An arginine on a loop stands out in the otherwise helical site considered here, on an anti-sigma factor antagonist. The binder is an 88-residue minibinder. All structures and effects on binding below come from computer modelling, not from measurement.

Target sequence: MSLTKSISADAATLTIHIKGKFDFNLVQSFRQAYAQIDKSITKVIIDLRETDYMDSSALGMLLNMQKSIDTQVNKFEISNCQPQLKKILQISRFDKKFDIN

Starting binder: MLEKIFKKFEEAMDALPVSPEAKKKFRKFIKEIRKLAENGGSESEYEKLADEIEKAADELMSQNDSDNNIQAIGGLLGFLEFIEFLQQ

This is the structural model for those sequences.
């Protein structure tokens, strides 16, 4: 499956792992990953280590998630992205809302 | 040339499954970007337009999380990439 999630040992961080294509085909799985998150979660990481492709719909999904849960989650990170994907995120001004590592 | 680049971009935006209101916003921004590109818009003029586009995306995020709204937000962010491409 192209989307998985994990919870940190201290239960404070949700990490969503995207494998392959990050596009609108994942919209329902992506919503489910952050639906009804445990009240202990204060940080979300989107791990793009295995992500080969990202389109504008994925950008919309990321911002929609951030807005949906920003009353509880105060640290958003996008991690391990390939240089070309990192550039797209910077051009789209994601560094205002996400830490891009 | 420039017109072919805009035609391809417009076709991509028209293909997005978004509301008529969102498509109206897309057409507005296309017109504004075209005007700057044709008249030799300054970096600060493009930056101001990018700020307007970002503000429009923020407004959509505040309304609802429908599939069409997500696609509309993504489309608006695509304008930021387009502006960067035009300034190369």
């Amino acid at each position: 499956m192209s989307l998985t999630k994990s919870i940190s040992a201290d239960a404070a961080t949700l990490t969503i792992h995207i494998k392959g294509k990050f596009d609108f085909n994942l919209v329902q799985s992506f919503r489910q990953a952050y639906a009804q998150i445990d009240k202990s979660i204060t940080k979300v990481i989107i791990d793009l280590r295995e992500t080969d492709y990202m389109d504008s719909s994925a950008l919309g999904m990321l911002l929609n998630m951030q807005k949906s849960i920003d009353t509880q989650v105060n640290k958003f990170e996008i991690s391990n992205c390939q240089p070309q994907l990192k550039k797209i995120l910077q051009i789209s001004r994601f560094d205002k809302k996400f830490d891009i590592n | 040339m420039l017109e072919k680049i805009f035609k391809k971009f417009e076709e991509a935006m028209d293909a997005l499954p978004v509301s008529p209101e969102a498509k109206k916003k897309f057409r507005k921004f296309i017109k504004e970007i075209r005007k700057l590109a044709e008249n030799g818009g300054s970096e600060s003029e493009y930056e101001k337009l990018a700020d307007e586009i970002e503000k429009a995306a923020d407004e959509l995020m505040s309304q609802n999380d429908s599939d069409n709204n997500i696609q509309a937000i993504g489309g608006l962010l695509g304008f930021l990439e387009f502006i960067e491409f035009l300034q190369q």

In the starting model, binder helix 3 offers acidic side chains to the target's Arg93, Lys96 and Lys97, while helix 4 lies across a largely nonpolar surface. Every substitution is in the binder. Each variant is made from, and compared with, the best design so far, called the reference.

Is it correct to say that Glu47His + Ile70Val is predicted to outperform the reference?

Result: Incorrect; it is predicted to underperform badly, and no reliable pose emerges. Glu47 on helix 3 forms a salt bridge with target Arg93, and Ile70 on helix 4 packs against target Phe24, Gly60, Met61 and Asn64. Histidine gives up the negative charge and valine is a carbon smaller, so either could be responsible.

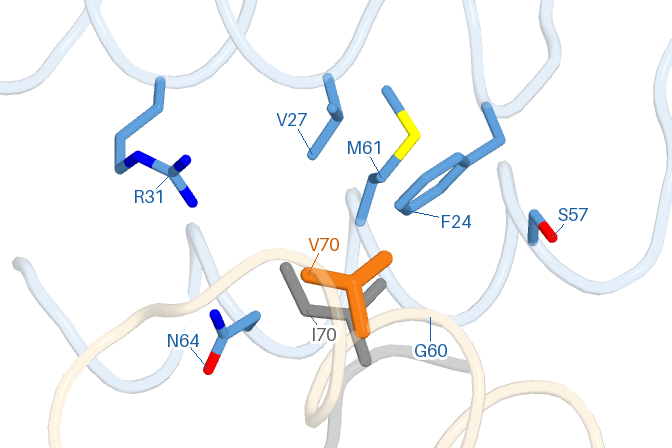
Ile70Val near target Phe24, Gly60, Met61 and Asn64, with the old side chain gray, the new one orange and target residues blue. Dashes in these pictures mark polar contacts in a single prediction; only those that persist from model to model count as bonds in the text.

Does Met61Glu damage the modelled interface?

Result: Yes, predicted binding suffers. Binder Met61, on helix 3, rests against target Leu63 and Lys67, whereas glutamate finds no lasting partner. Binder Leu77 also loses target Leu63, and Leu80 loses target Arg93. A carboxylate probably suits this nonpolar contact poorly, even with a lysine nearby.

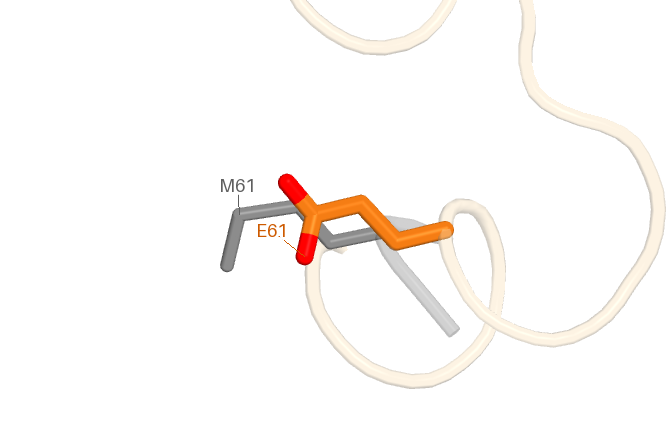
Met61Glu, with the old binder laid onto the new pose and no target residue close enough to draw.

True or false: Gln71Ser + Gly74Leu strengthens predicted binding.

Result: False; predicted binding gets much weaker, with no dependable placement. On helix 4, Gln71 packs on target Phe24 and hydrogen-bonds to target Ser57, while Gly74 skims target Ser56 and Gly60. Serine may be too short, leucine too bulky, or both.

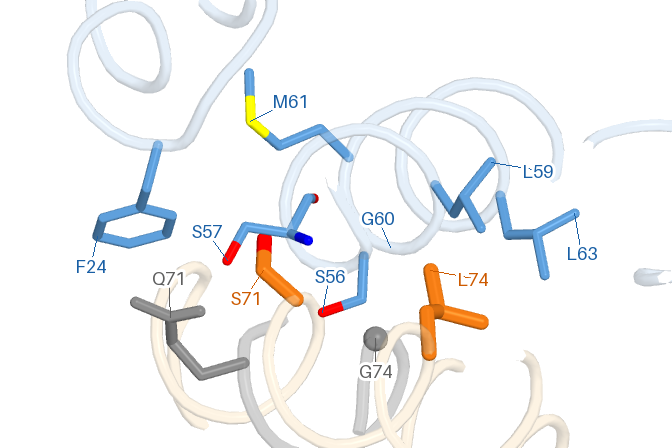
Gln71Ser + Gly74Leu laid onto the earlier pose, near target Phe24, Ser56, Ser57 and Gly60.

Is it correct that Met61Tyr + Gly74His should outperform the reference in the model?

Result: Incorrect; it is predicted to fall far behind, and its position is uncertain. Rigid rings replace both the flexible methionine beside target Leu63 and Lys67 and the glycine facing target Ser56 and Gly60. Crowding is plausible at either spot.

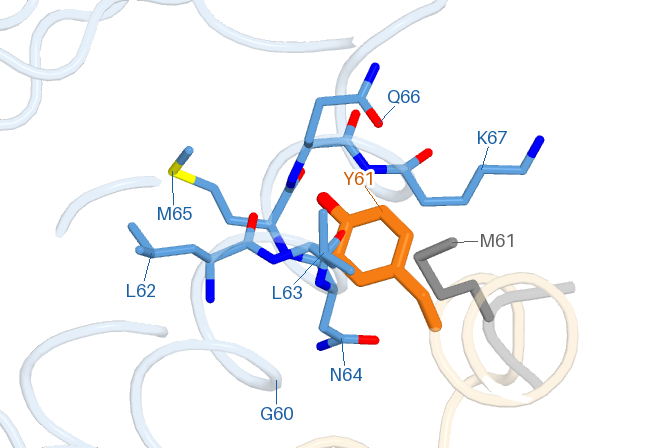
Met61Tyr laid onto the earlier pose, near target Leu63, Asn64 and Lys67.

Would Ile73Gln + Leu80Phe harm the predicted interface?

Result: Yes, binding is expected to suffer severely, and the model settles on no convincing pose. On helix 4, Ile73 covers target Gly60, and Leu80 packs on target Ser92 and Arg93. One substitution makes a nonpolar contact polar and the other adds bulk; their effects cannot be separated.

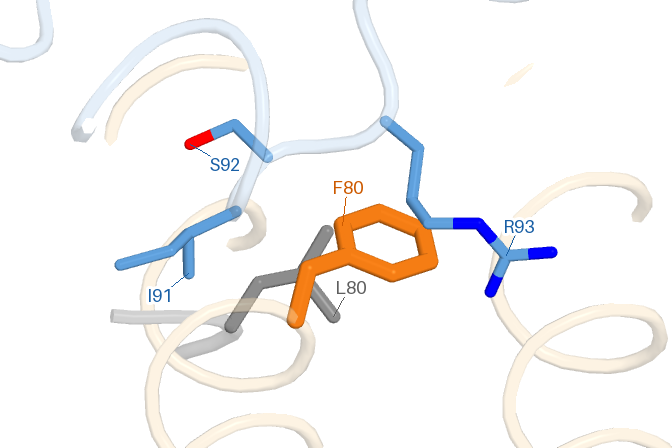
Leu80Phe beside target Ile91, Ser92 and Arg93.

True or false: Gln71Asn improves computed binding.

Result: False; computed binding weakens sharply, leaving no trustworthy pose. Asparagine keeps the amide but is one methylene shorter. Glutamine's length therefore seems necessary to lie on target Phe24 while reaching target Ser57.

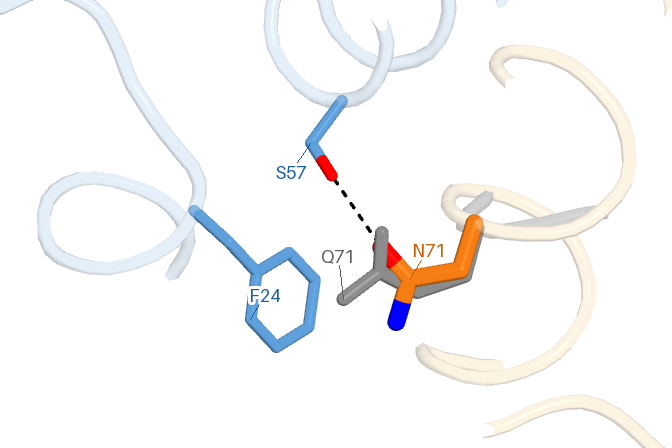
Gln71Asn beside target Phe24 and Ser57.

Is it correct to expect Glu47Trp to outperform the reference?

Result: Incorrect; it is predicted to do far worse, with no reliable docking. A large neutral ring cannot reproduce the salt bridge to target Arg93. Together with the earlier histidine variant, this suggests that the negative charge matters here.

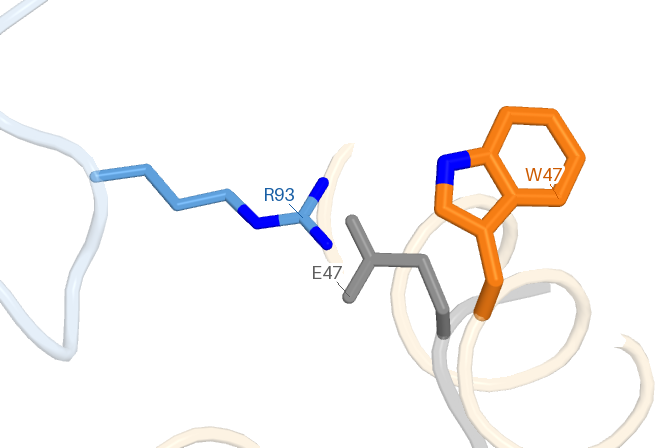
Glu47Trp laid onto the earlier pose, near target Arg93.

Does Phe6Leu damage the interface in the model?

Result: No, it is predicted to benefit binding, and the variant becomes the reference. Position 6 is on helix 1, and neither side chain keeps contact with the target. The contacts do not explain the gain, though altered packing within the binder might.

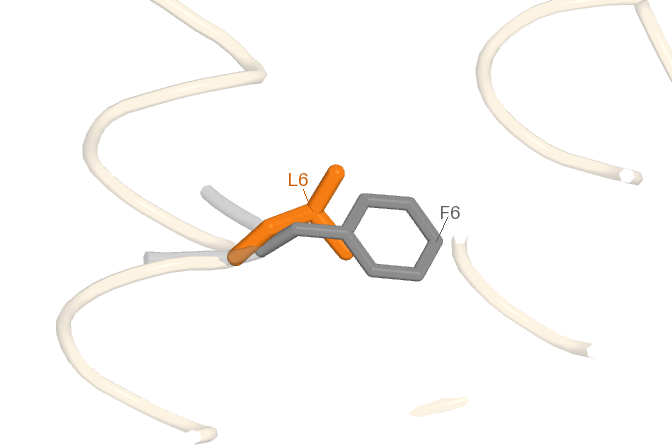
Phe6Leu, with no target residue close enough to draw.

True or false: Asp58Glu + Asn64Gly strengthens modelled binding.

Result: True, modelled binding improves, and both substitutions are carried forward. Glu58 on helix 3 keeps the salt bridge to target Lys97, using a longer side chain. In the following loop, the binder's Asn64 has no stable target contact, while its glycine replacement brushes the target's own Asn64. Binder Met61 also gains packing on target Lys97. Extra reach or a more accommodating loop could help, but neither is tested alone.

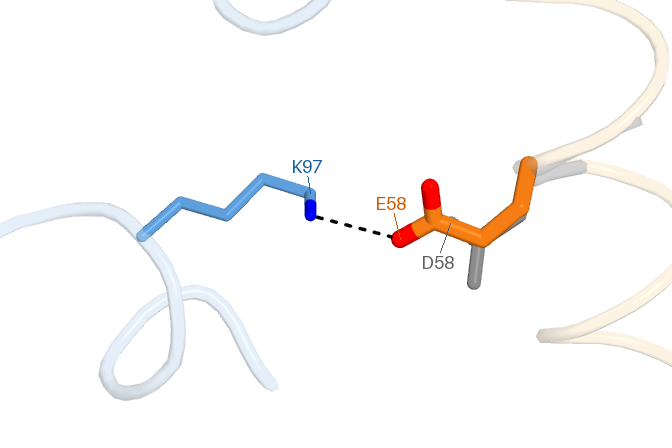
Asp58Glu beside target Lys97.

Is it correct to say that Ile70Gly has the predicted edge over the reference?

Result: Incorrect; it is predicted to underperform by a wide margin, without a credible pose. Glycine removes the side chain that fits among target Phe24, Gly60, Met61 and Asn64. That probably leaves a hollow, and may also loosen helix 4.

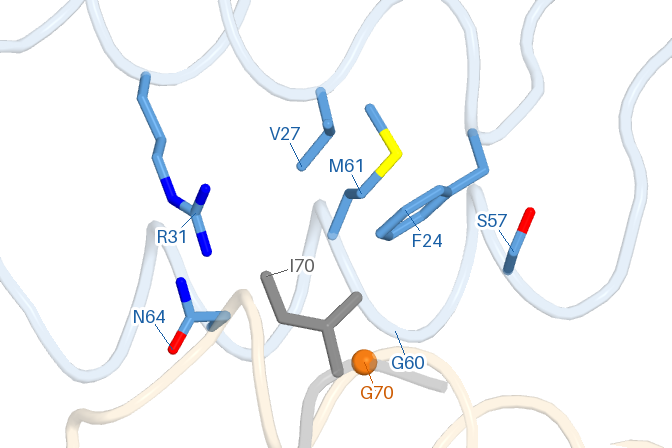
Ile70Gly laid onto the earlier pose, near target Phe24, Gly60, Met61 and Asn64.

Would Leu80Ile + Glu81Ala hurt the computed interface?

Result: Yes, predicted binding suffers. Ile80 keeps target Arg93 but loses target Ser92, while Ala81, also on helix 4, touches target Ile91 as the glutamate does. Binder Met61 loses target Lys97, and binder Asp65 in the loop trades its contacts with target Asn64 for a backbone hydrogen bond to target Arg31. The binder seems to shift, and either substitution could be the cause.

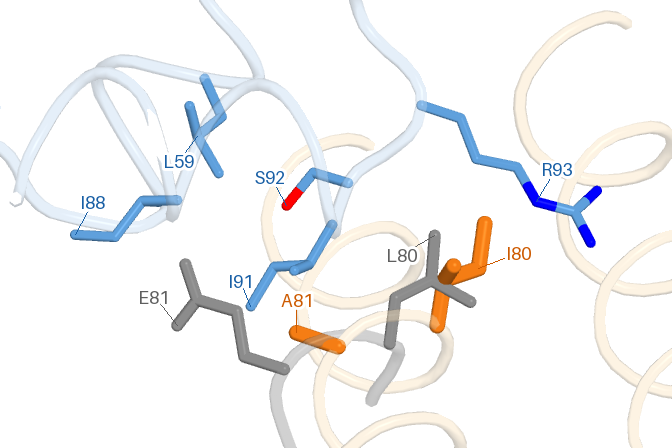
Leu80Ile + Glu81Ala near target Ile88, Ile91, Ser92 and Arg93.

True or false: Glu54Gln tightens predicted binding.

Result: False; predicted binding gets far weaker. Glu54 on helix 3 forms salt bridges with target Arg93 and Lys96, whereas glutamine only grazes target Ser92 and Arg93. Salt bridges from binder Glu58 to target Lys97 and from binder Asp65 to target Arg31 also disappear. Since glutamine has nearly the same shape, charge is probably what anchors this region.

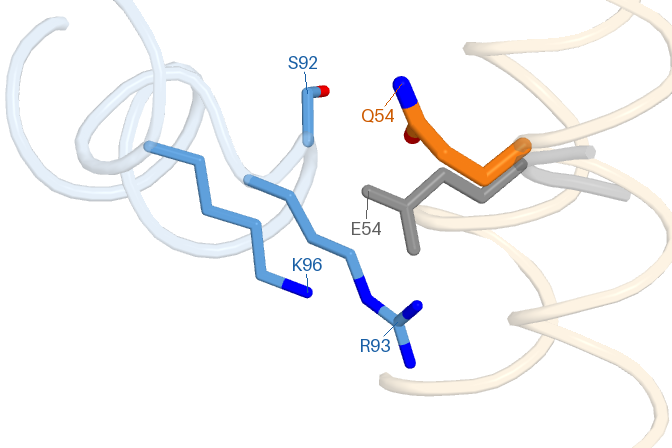
Glu54Gln near target Ser92, Arg93 and Lys96.

Is it correct that Ala50Asp + Gly78Gln outperforms the reference in the model?

Result: Incorrect; predicted performance is on par, and the reference stays. Asp50 on helix 3, like the alanine, hardly reaches target Arg93. Gln78 on helix 4 packs on and hydrogen-bonds to target Ser56, where glycine has no regular contact. A new hydrogen bond need not bring a net gain, perhaps because it replaces bonds to water.

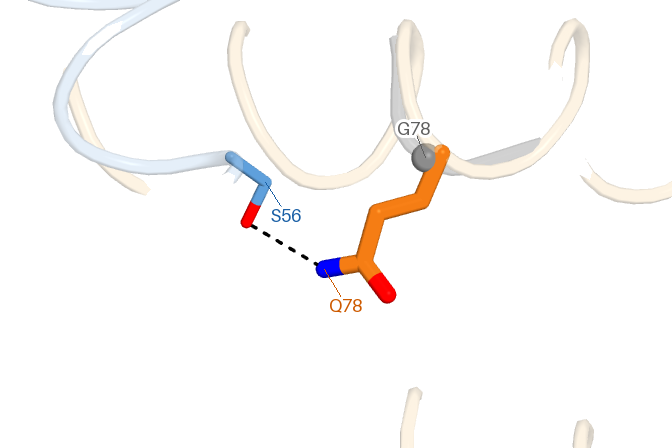
Gly78Gln beside target Ser56.

Does Lys25Leu + Ser62Asp damage the predicted interface?

Result: Yes, binding is expected to suffer greatly, and the binder adopts a different pose. Position 25 on helix 2 stays clear of the target with either residue. Ser62 on helix 3 lightly touches target Lys67, and aspartate loses even that. These few contacts do not account for so large a drop.

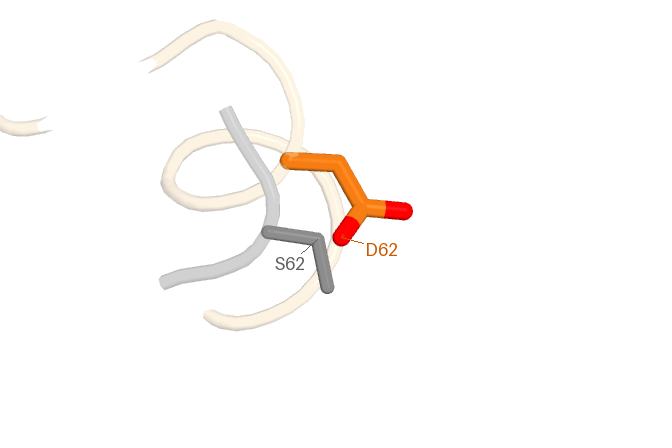
Ser62Asp, with the old binder laid onto the new pose and no target residue close enough to draw.

True or false: Ala50Lys strengthens computed binding.

Result: False; computed binding is much weaker, and no pose is well supported. Ala50 sits at the fringe of target Arg93, among the binder acids that pair with it. Lysine may repel the arginine or compete for those acids, which fits the earlier tolerance of aspartate here.

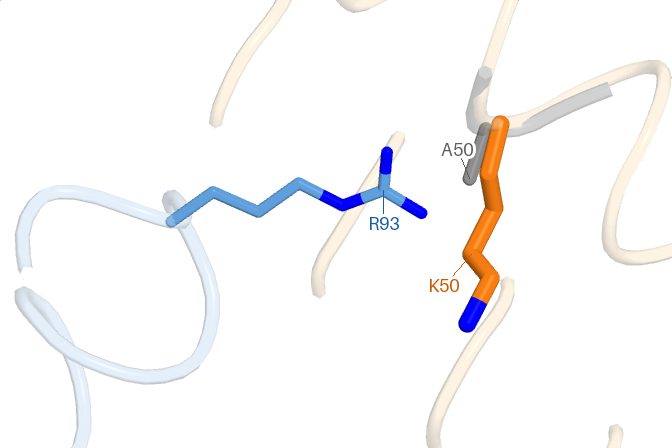
Ala50Lys laid onto the earlier pose, near target Arg93.

Is it correct to say that Glu81Val is predicted to outperform the reference?

Result: Correct; it comes out ahead in the prediction and becomes the reference. Both side chains pack on target Ile91, so the partner is unchanged. Valine probably suits that nonpolar neighbour better than a charged group does.

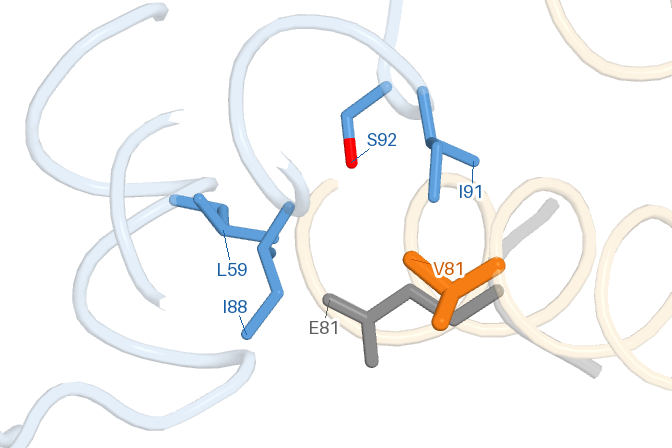
Glu81Val near target Leu59, Ile88, Ile91 and Ser92.

Would Phe9Gln + Ala15Lys harm the modelled interface?

Result: Yes, predicted binding suffers heavily. Both positions are on helix 1, without sustained target contact before or after, so the interface offers no explanation. Making these residues polar might disturb the binder's own fold.

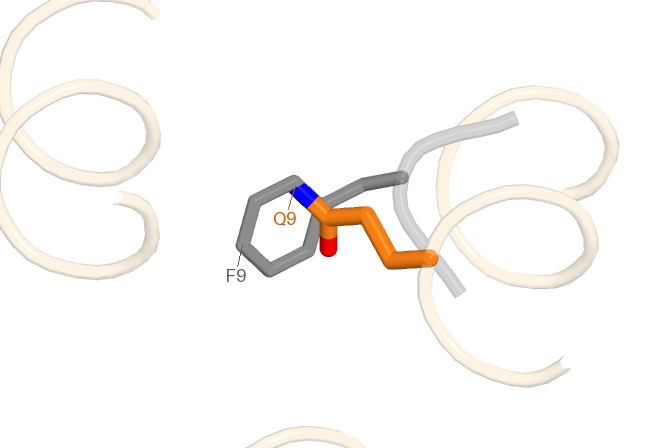
Phe9Gln, with no target residue close enough to draw.

True or false: Leu80Ile alone improves predicted binding.

Result: False; predicted binding gets weaker. Leucine packs on target Ser92 and Arg93, but isoleucine only skims target Ile91 and Ser92. Binder Asp65 again loses target Asn64, and swaps its salt bridge with target Arg31 for a backbone hydrogen bond. Branching nearer the backbone seems to fit poorly, which may also explain the earlier Leu80Ile + Glu81Ala outcome.

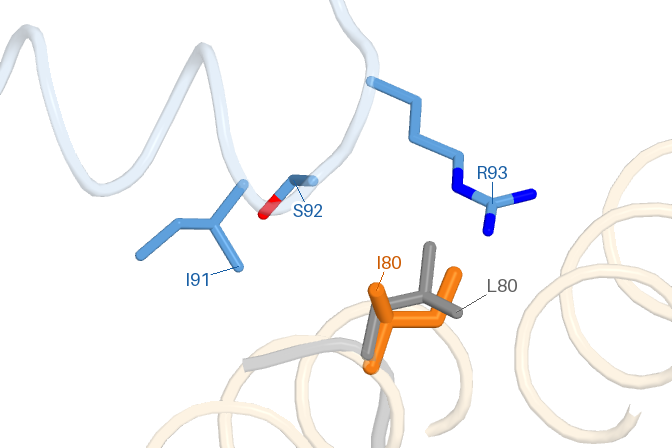
Leu80Ile beside target Ile91, Ser92 and Arg93.

Is it correct to expect Leu60Ile + Met61Ile to outperform the reference?

Result: Incorrect; predicted performance is about the same, so neither substitution is kept. Binder position 60, on helix 3, has no persistent target contact either way. Ile61 retains target Leu63 and Lys67 but loses Lys97, suggesting that another aliphatic side chain can do most of methionine's job.

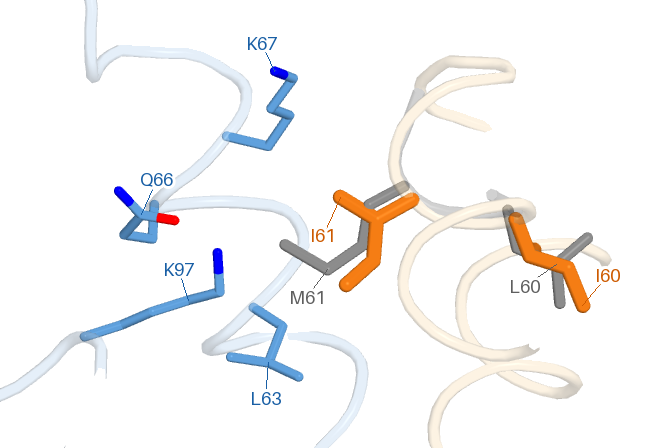
Leu60Ile + Met61Ile near target Leu63, Gln66, Lys67 and Lys97.

The best design overall carries Phe6Leu + Asp58Glu + Asn64Gly + Glu81Val. It is predicted to bind far better than the starting binder, and its interface is modelled with confidence.

Final binder: MLEKILKKFEEAMDALPVSPEAKKKFRKFIKEIRKLAENGGSESEYEKLADEIEKAAEELMSQGDSDNNIQAIGGLLGFLVFIEFLQQ

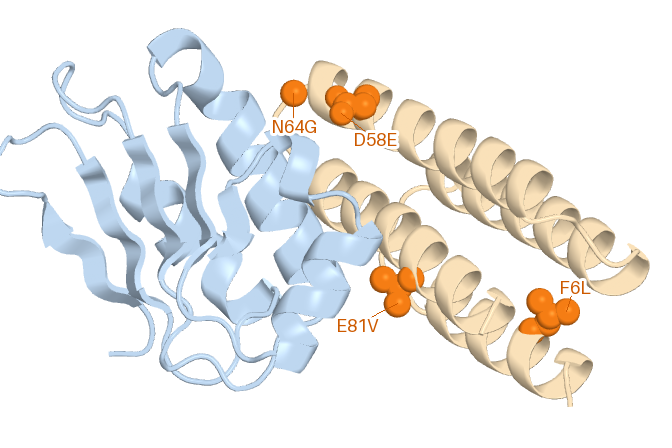
The final complex, with the target pale blue, the binder pale orange and side chains that differ from the start as orange spheres.

For this target, the predictions favor an acidic helix 3. Binder Glu47, Asp51 and Glu54 surround target Arg93, Glu54 also engages target Lys96, and Glu58 pairs with target Lys97. At the other end, binder Asp65 and Asp67 meet target Arg31.

The predictions also favor closely fitted aliphatic side chains: binder Ile70 by target Phe24, Met61 or a similar residue by target Leu63, Leu80 by target Ser92 and Arg93, and Val81 on target Ile91. Binder Ile73 and Leu77 fill out this surface, though neither is varied alone. Position 71 appears to need glutamine's reach to target Ser57.

The models argue against neutralizing binder Glu47 or Glu54, adding a positive charge at 50 or a negative one at 61, shortening 70 or 71, and using isoleucine at 80. Bulk at 74 and polar replacements on helix 1 also look risky, although that evidence comes only from paired substitutions.